# Antibody substitutions against a Halothiobacillus HEAT domain protein

The target was a HEAT domain containing protein from Halothiobacillus.

Target sequence: MAATFFCPQCFTKVAESTEICPHCHTNIKQYLHHVPYVTRLIHALGHPESEARMSATIALAGLAAPEAVKPLLDLIAQWPSDVVQGTQAIDALMQINTKEARQGIDTISKTHPSAVIRHVAERALSRLLEG

Starting antibody Fv, with VH and VL each numbered sequentially: VH: QVQLVQSGAEVKKPGASVKVSCKASGYTLSLYNMSWVRQAPGQGLEWMGVIAVGGSTSYAQKLQGRVTMTTDTSTSTAYMELRSLRSDDTAVYYCARLYRTYLDVWGQGTTVTVSS VL: DIQMTQSPSSLSASVGDRVTITCRASEDIDTYLSWYQQKPGKAPKLLIYAADNLQTGVPSRFSGSGSGTDFTLTISSLQPEDFATYYCQQSGTLSTFGQGTKLEIK

Backbone model:
């Protein structure tokens, strides 16, 4: 099964060998050179494929990147029915563990439309406050 | 909040050049592509081109050779220069942020009038 | 270059009507199509992206459909504030706008 490749800027499907994206005309090598890795991961949280959003979420968690907090909170709000993605995003927020992340998780526990996500956020808060 | 604020109206004679500016705020200009679109009075939207991250450009075929799009990251400003102006270049010129494949944020427009 | 043809070029309808505007591409553009609304004296506003995705803040009476070469914008129940000109835009190769559809409210 051949791997699917995406332009890192516009997320259209491209061949692995593509240098200039035919849809947005981004020079892919220049983009990867000029745009910091954390910024590229944050951008990928808007990827149309859920698997790509999940990979970016996991990588941002591993980097503990504070600048990812608001984008991750936005991801949870934007995809309210994707409970797997929302759970992973809350886990990433726990790993980043800034004041803004904890406040965001608290708000999610009270206001998010998914009961599953509210419960996950509530448990996450309990674990963070105990630590 | 993401915002694009363009330079003011211009009146030019045929043969002159115009350079329209587009100042971005609320995001990092150099991390997104920027398109320019124009609209002649009473007419539809006409795509002019795009400047991509890293500075590469692609222009509409009818404008090749007359248009240059640039960015200045130190001032968060994009520029579109149209040379050898003709009366049918009279239009409102828009900058618009290209997010993925669609134009999600637009400037307010800059009226350019070309008359003798 | 990919040509985009909108139909109709103008349209009158009453408040509450269902309105359909179509856009045809000269080549297959997959779902790389967006719809914009422009009111007189204003910049265009994004309504629909990737053929059928509603932009944040756009009323749910707007919807898009289609793929390949034939695309449709639908307003399910026309409101007075919906009179405007509507444009489709392809991004399959470079970019091209349709010629526009002017929607007038009776």
């Amino acid at each position: 099964m051949a791997a699917t490749f995406f332009c890192p800027q516009c997320f259209t499907k491209v061949a692995e060998s593509t240098e200039i994206c035919p849809h947005c005309h981004t020079n892919i090598k220049q983009y990867l050179h000029h745009v910091p890795y954390v910024t590229r991961l944050i951008h990928a949280l808007g990827h149309p494929e859920s698997e790509a959003r999940m990979s970016a979420t996991i990588a941002l968690a591993g980097l503990a990147a504070p600048e990812a907090v608001k984008p991750l909170l936005d991801l949870i709000a934007q995809w309210p029915s994707d409970v797997v993605q929302g759970t992973q995003a809350i886990d990433a927020l726990m790993q980043i563990n800034t004041k803004e992340a904890r406040q965001g998780i608290d708000t999610i526990s009270k206001t998010h439309p998914s009961a599953v996500i509210r419960h996950v956020a509530e448990r996450a808060l309990s674990r963070l406050l105990e630590g | 909040q993401v915002q694009l604020v363009q330079s003011g109206a211009e009146v030019k004679k045929p043969g002159a050049s115009v350079k329209v500016s587009c100042k971005a705020s609320g995001y990092t200009l150099s991390l997104y592509n920027m398109s320019w679109v124009r609209q002649a009075p009473g007419q539809g939207l006409e795509w002019m081109g795009v400047i991509a991250v890293g500075g590469s450009t692609s222009y509409a075929q009818k404008l090749q050779g007359r248009v240059t799009m640039t960015t200045d990251t130190s001032t968060s400003t994009a520029y579109m220069e149209l040379r050898s102006l003709r009366s049918d270049d009279t239009a409102v010129y828009y900058c618009a942020r290209l997010y993925r494949t669609y134009l999600d944020v637009w400037g307010q427009g800059t009226t350019v009038t070309v008359s003798s | 270059d990919i040509q985009m043809t909108q139909s109709p070029s103008s349209l009158s309808a009453s408040v509450g009507d269902r309105v359909t505007i179509t856009c045809r591409a000269s080549e297959d553009i997959d779902t790389y199509l967006s719809w914009y609304q422009q009111k007189p004296g204003k910049a265009p506003k994004l309504l629909i992206y990737a053929a059928d995705n509603l932009q944040t803040g756009v009323p749910s009476r707007f919807s898009g459909s289609g793929s390949g070469t034939d695309f449709t914008l639908t307003i399910s129940s026309l409101q007075p504030e919906d009179f405007a000109t509507y444009y489709c835009q392809q991004s399959g190769t470079l970019s091209t706008f349709g010629q526009g559809t002017k929607l007038e409210i009776k």

Nothing was measured in a lab; every structure and outcome here was a computational prediction.

## The VH loops and VL Tyr32

The first step put histidine in place of VH Ser56 and tryptophan in place of VH Arg100. The serine had only grazed the target's His25 and Asn27, while the arginine had rested against its Cys10, Phe11 and Pro48. Predicted engagement of the target waned, so the starting design remained the current lead. The variant could not be placed reliably on the target, and neither substitution could be blamed alone.

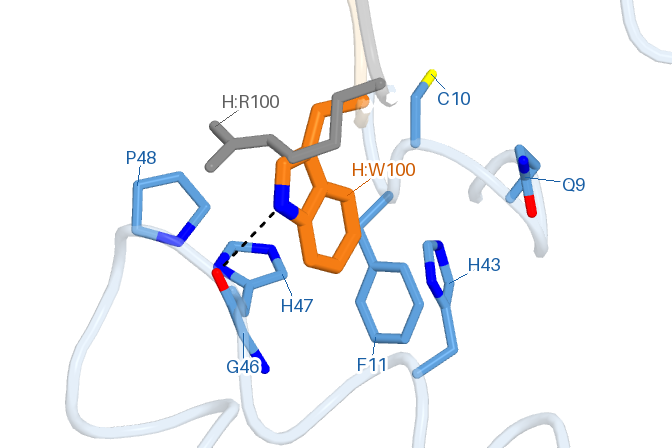
Tryptophan (new side chain, orange) in place of VH Arg100 (old side chain, gray), with target residues including Cys10, Phe11 and Pro48 in blue. In every panel, a dashed line is a polar contact in that particular model; the text follows the consensus of the predictions, so the two can differ.

Next came tyrosine in place of VH Ser58, which had hydrogen-bonded to the target's His25, and phenylalanine in place of VL Tyr32, which had lain against its Thr12 and His23. The computed effect on binding was unfavorable, and both were dropped. No dependable structure emerged, leaving extra bulk beside His25 and the loss of the Tyr32 hydroxyl as possible causes.

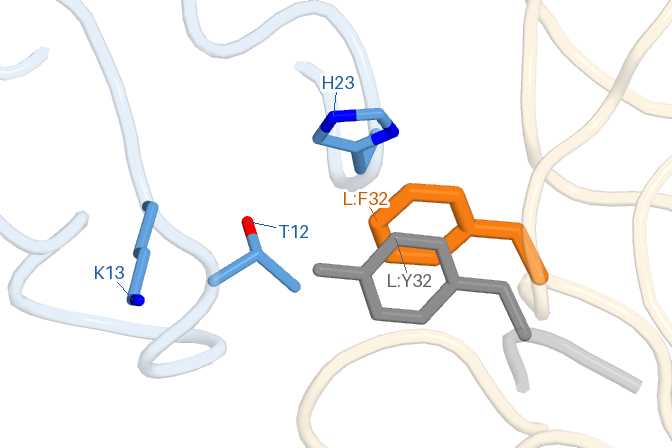
Phenylalanine in place of VL Tyr32, with the target's Thr12, Lys13 and His23.

Threonine was then tried in place of VH Val53, a CDR-H2 residue that sat against the target's Tyr31. In silico, affinity declined relative to the current lead, and valine stayed. The new contacts were uncertain, but threonine is nearly the same shape as valine, with a hydroxyl replacing a methyl, so the site probably preferred a nonpolar group.

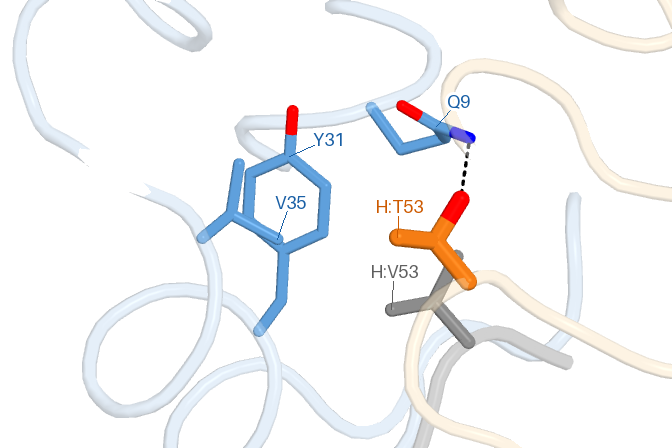
Threonine in place of VH Val53, with the target's Gln9, Tyr31 and Val35.

One position along, asparagine went in place of VH Gly54, which had brushed the target's Gln30 and His34. Modelled engagement fell sharply, and the substitution was discarded. The binding geometry was left unclear. There may have been no room for a side chain, or the loop may have needed a backbone shape that glycine adopts most easily.

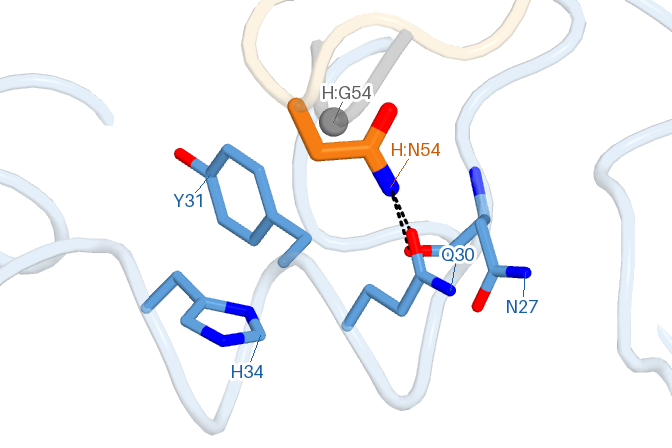
Asparagine in place of VH Gly54, with the target's Asn27, Gln30, Tyr31 and His34.

## CDR-L3, CDR-H3 and the surrounding loops

The next step put tyrosine in place of VL Gly92, whose backbone had hydrogen-bonded to the target's His23. The predicted effect on binding was favorable, and this variant became the current lead. Tyr92 kept the backbone bond and also settled against His23, probably helping by supplying a surface that glycine lacked. Nearby, VL Tyr32 gained a hydrogen bond to the target's Thr12, while VL Ser91 lost its backbone bond to His23.

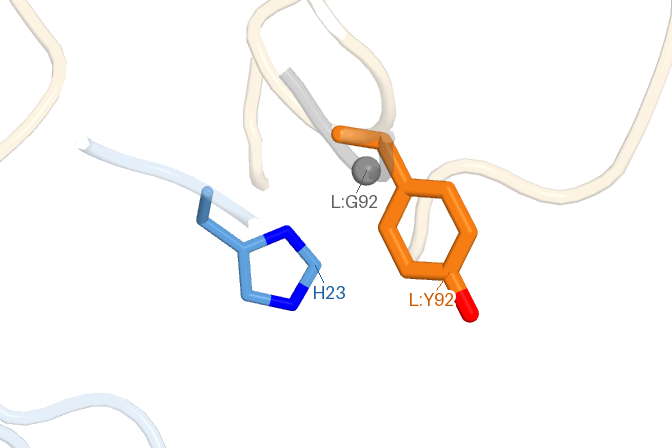
Tyrosine in place of VL Gly92, with the target's His23.

Threonine in place of VH Arg100 was then paired with phenylalanine in place of VL Tyr32. In the current lead, the arginine touched the target's Cys10 and Phe11, hydrogen-bonded to its Gly46 backbone, and used its own backbone to bond to the target's Gln9. The tyrosine bonded to the target's Thr12 and lay against Thr12 and His23. Computed affinity dropped far below the current lead's, and neither substitution was kept. There was no trustworthy structure, but both removed hydrogen-bonding groups that may have mattered.

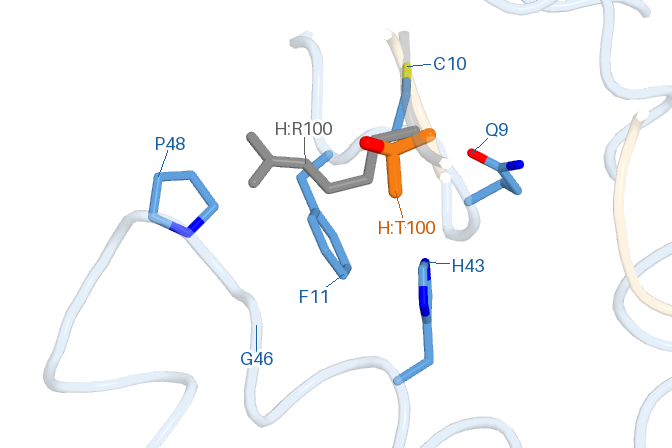
Threonine in place of VH Arg100, laid onto the earlier design's pose, with target residues including Gln9, Cys10, Phe11 and Gly46.

Leucine followed in place of VH Tyr99, the CDR-H3 residue that leaned on the target's His43. Predicted engagement weakened, so tyrosine was retained. The leucine's contacts could not be established, though a flat aromatic ring plausibly suited the histidine better than a branched aliphatic chain.

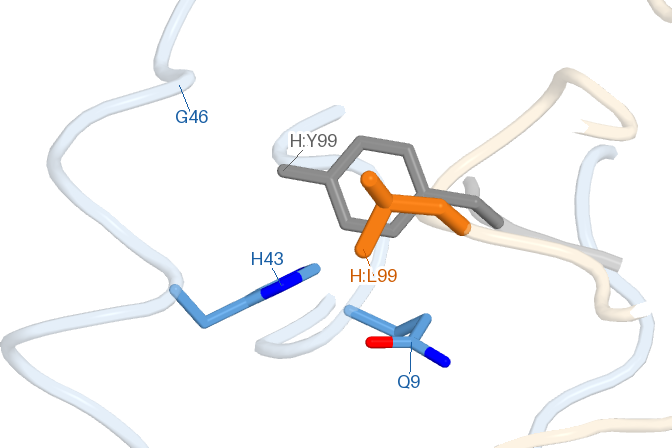
Leucine in place of VH Tyr99, with the target's Gln9, His43 and Gly46.

Another step placed glycine at both VH Arg100 and VL Tyr92. The arginine had engaged the target's Gln9, Cys10, Phe11 and Gly46, and the tyrosine its His23. The modelled effect on binding was strongly unfavorable, and the current lead stood. No clear binding mode was found. Undoing the earlier tyrosine substitution likely cost something, and removing the arginine side chain may have added to the loss.

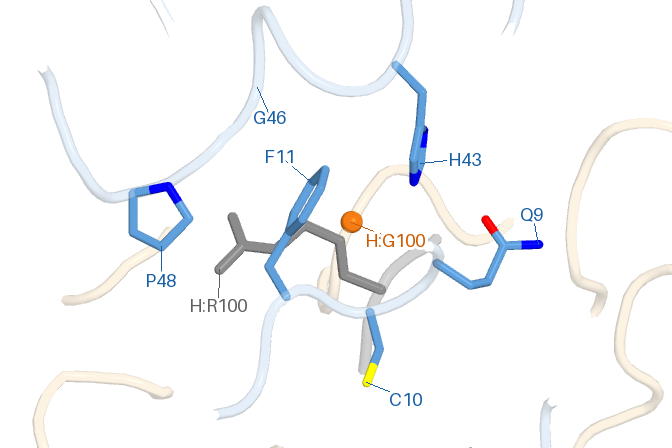
Glycine in place of VH Arg100, with target residues including Gln9, Cys10, Phe11 and Gly46.

Tryptophan in place of VH Arg100 returned, now with arginine in place of VL Ser91. Arg100 had those same partners, while the serine only skimmed the target's His23. In silico, affinity declined steeply, and the pair was set aside. The complex was too uncertain to explain why. Every variant lacking Arg100 had fared worse, suggesting that its reach and polar tip mattered, although each had carried a second substitution.

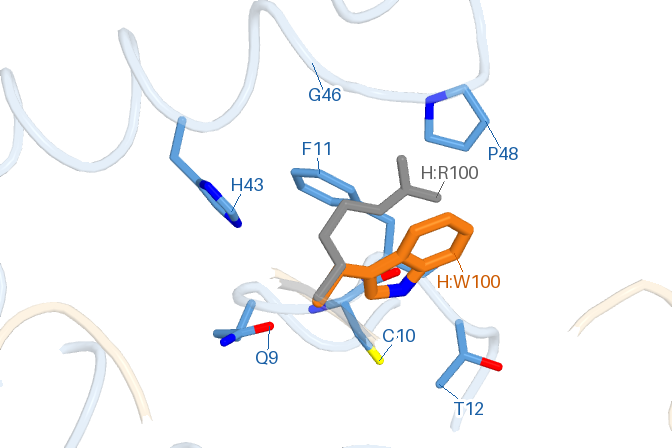
Tryptophan in place of VH Arg100, laid onto the earlier design's pose, with target residues including Cys10, Phe11, Thr12 and Gly46.

Alanine in place of VH Val53 came next, alongside asparagine in place of VL Tyr32. The valine had met the target's Tyr31, and the tyrosine its Thr12 and His23. Predicted engagement waned greatly, and both original residues stayed. No reliable arrangement was obtained, but the smaller side chains may have left gaps at either site.

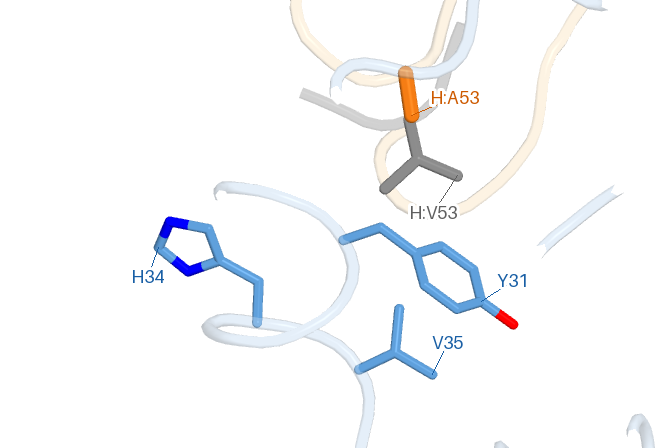
Alanine in place of VH Val53, with the target's Tyr31, His34 and Val35.

## Around the target's His25 and Val35

Phenylalanine in place of VH Leu31, in CDR-H1, was combined with aspartate in place of VH Ser58, in CDR-H2. The leucine had touched the target's Val35, and the serine by now rested on its His25 without a hydrogen bond. The computed effect on binding was favorable, and both joined the current lead.

Phe31 spread across the target's His34, Val35, Pro36 and Thr39, and Asp58 hydrogen-bonded to His25. VH Ser30 also gained contact and a hydrogen bond with His34, while VL Tyr32 stopped pressing on the target's Thr12 and VL Leu94 eased off His25. The broader ring, the carboxylate's pairing with histidine, or both could have produced the gain.

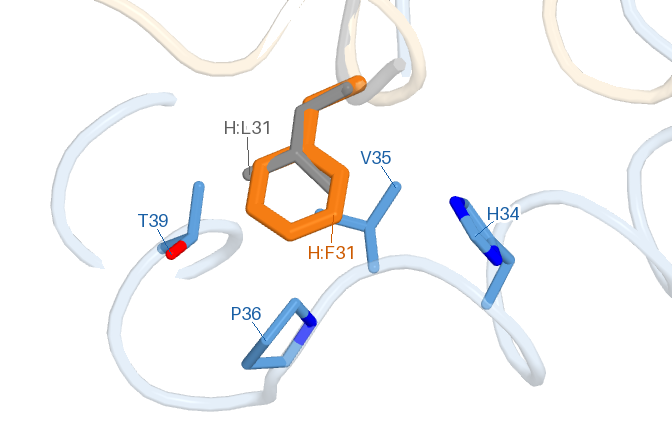
Phenylalanine in place of VH Leu31, with the target's His34, Val35, Pro36 and Thr39.

Isoleucine then went in place of VH Val50, which sat against the target's His25, and lysine in place of VL Ser95, which had no consistent target contact. In silico, affinity improved over the current lead, and both were carried forward. Ile50 still met His25, perhaps filling the space more snugly, while Lys95 only grazed it.

Elsewhere, the backbones of VL Thr93 and VH Arg100 picked up hydrogen bonds to the target's His25 and Gln9, respectively, and VL Tyr32 settled back against its Thr12. VH Ser30 let go of the target's His34, and Arg100 of its Cys10. The benefit may have been partly indirect and could not be assigned to either substitution.

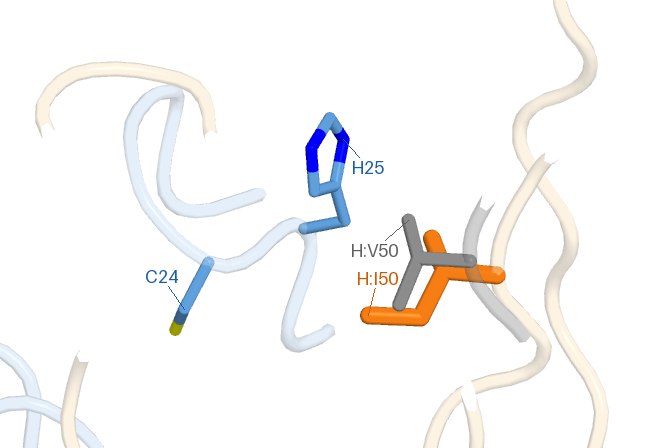
Isoleucine in place of VH Val50, with the target's Cys24 and His25.

Threonine in place of VH Val53 was revisited in this new setting, where the valine touched the target's Tyr31, His34 and Val35. Modelled engagement waned, and valine was kept. Thr53 held on to Tyr31 and His34 but lost Val35, even as VH Ser30 and Arg100 recovered their contacts with the target's His34 and Cys10. As before, a hydroxyl seemed a poor match for this largely nonpolar patch.

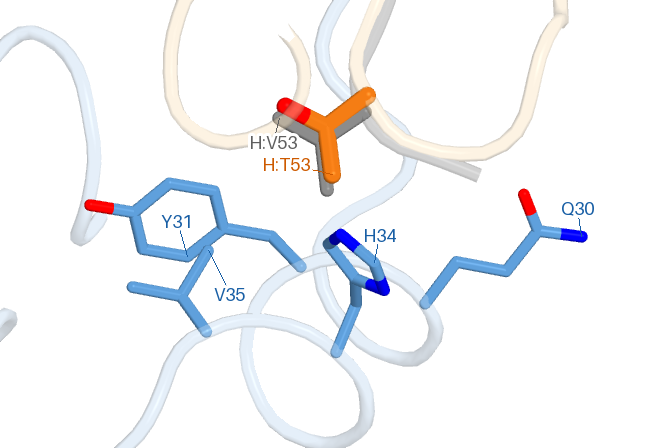
Threonine in place of VH Val53, with the target's Gln30, Tyr31, His34 and Val35.

Methionine in place of VH Leu98 was tested with glutamine in place of VL Leu94. Leu98 had rested on the target's Cys24, while Leu94 lightly brushed its His23, Cys24 and His25. The predicted effect on binding was unfavorable, and both leucines remained.

Neither new residue held a lasting contact. VH Ile50 also lost its contact with His25, VH Asp58 its hydrogen bond there, and VH Val53 its contact with the target's His34. New bonds from VH Ser30 to His34 and VH Ser56 to the His25 backbone apparently did not compensate. One or both leucines may have helped seat the surrounding loops.

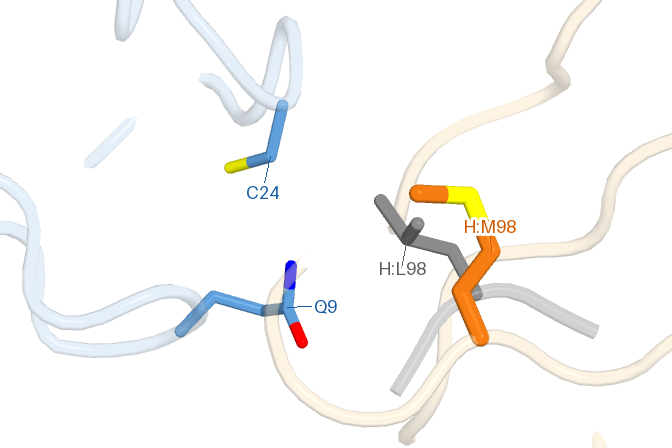
Methionine in place of VH Leu98, with the target's Gln9 and Cys24.

Lysine was then put in place of VH Phe31, whose ring lay on the target's Val35 and Pro36 in the current lead. Computed affinity fell a long way, and phenylalanine stayed. The variant's placement was uncertain, but a charged side chain probably suited this hydrophobic surface far less than leucine or phenylalanine had.

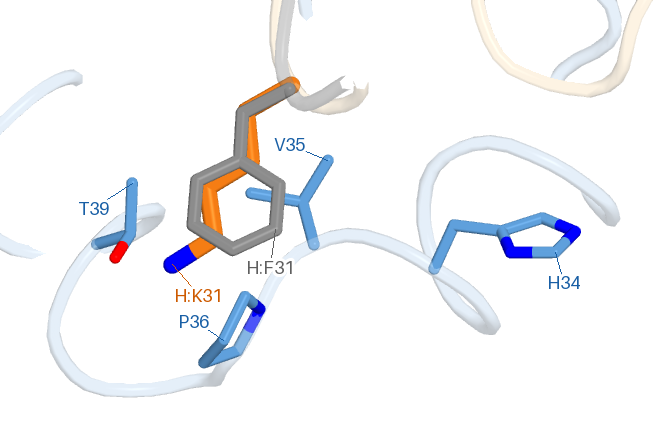
Lysine in place of VH Phe31, laid onto the earlier design's pose, with the target's His34, Val35, Pro36 and Thr39.

## The whole interface

The best design carried VH Phe31, Ile50 and Asp58 with VL Tyr92 and Lys95. Its predicted binding was far better than the start's, and its interface was modelled with confidence.

Final sequence: VH: QVQLVQSGAEVKKPGASVKVSCKASGYTLSFYNMSWVRQAPGQGLEWMGIIAVGGSTDYAQKLQGRVTMTTDTSTSTAYMELRSLRSDDTAVYYCARLYRTYLDVWGQGTTVTVSS VL: DIQMTQSPSSLSASVGDRVTITCRASEDIDTYLSWYQQKPGKAPKLLIYAADNLQTGVPSRFSGSGSGTDFTLTISSLQPEDFATYYCQQSYTLKTFGQGTKLEIK

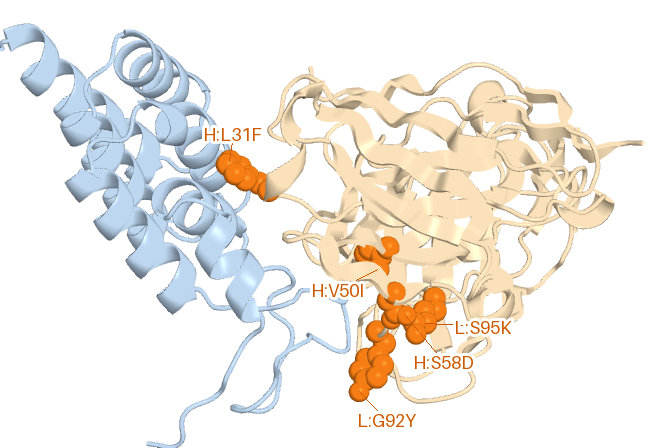
The final complex, with the target in pale blue, the binder in pale orange and the side chains that differ from the start as orange spheres.

The predictions favored a binder that surrounded the target's loop from His23 to Thr26 with close-fitting side chains and hydrogen bonds. An aromatic ring at VL Tyr92 covered His23, the only gain traced to a single substitution. His25 was met by bulky VH Trp47 and Ile50, a hydrogen-bond acceptor at VH Asp58 and the VL Thr93 backbone. VH Leu98 rested on Cys24, and VH Asn33, which was never varied, bonded to Thr26 and the Cys24 backbone.

Beyond that loop, the predictions favored hydrophobic VH Phe31 and Val53 against the target's Tyr31, His34, Val35 and Pro36, and aromatic VH Tyr99 against its His43. They also supported keeping the long, polar VH Arg100 by the target's Gln9, Phe11 and Gly46, and VL Tyr32 by its Thr12, although both were changed only in paired steps. The substitutions to avoid were those that put charge or polarity on the hydrophobic patch, shrank the main contacting side chains, or added bulk at VH Gly54.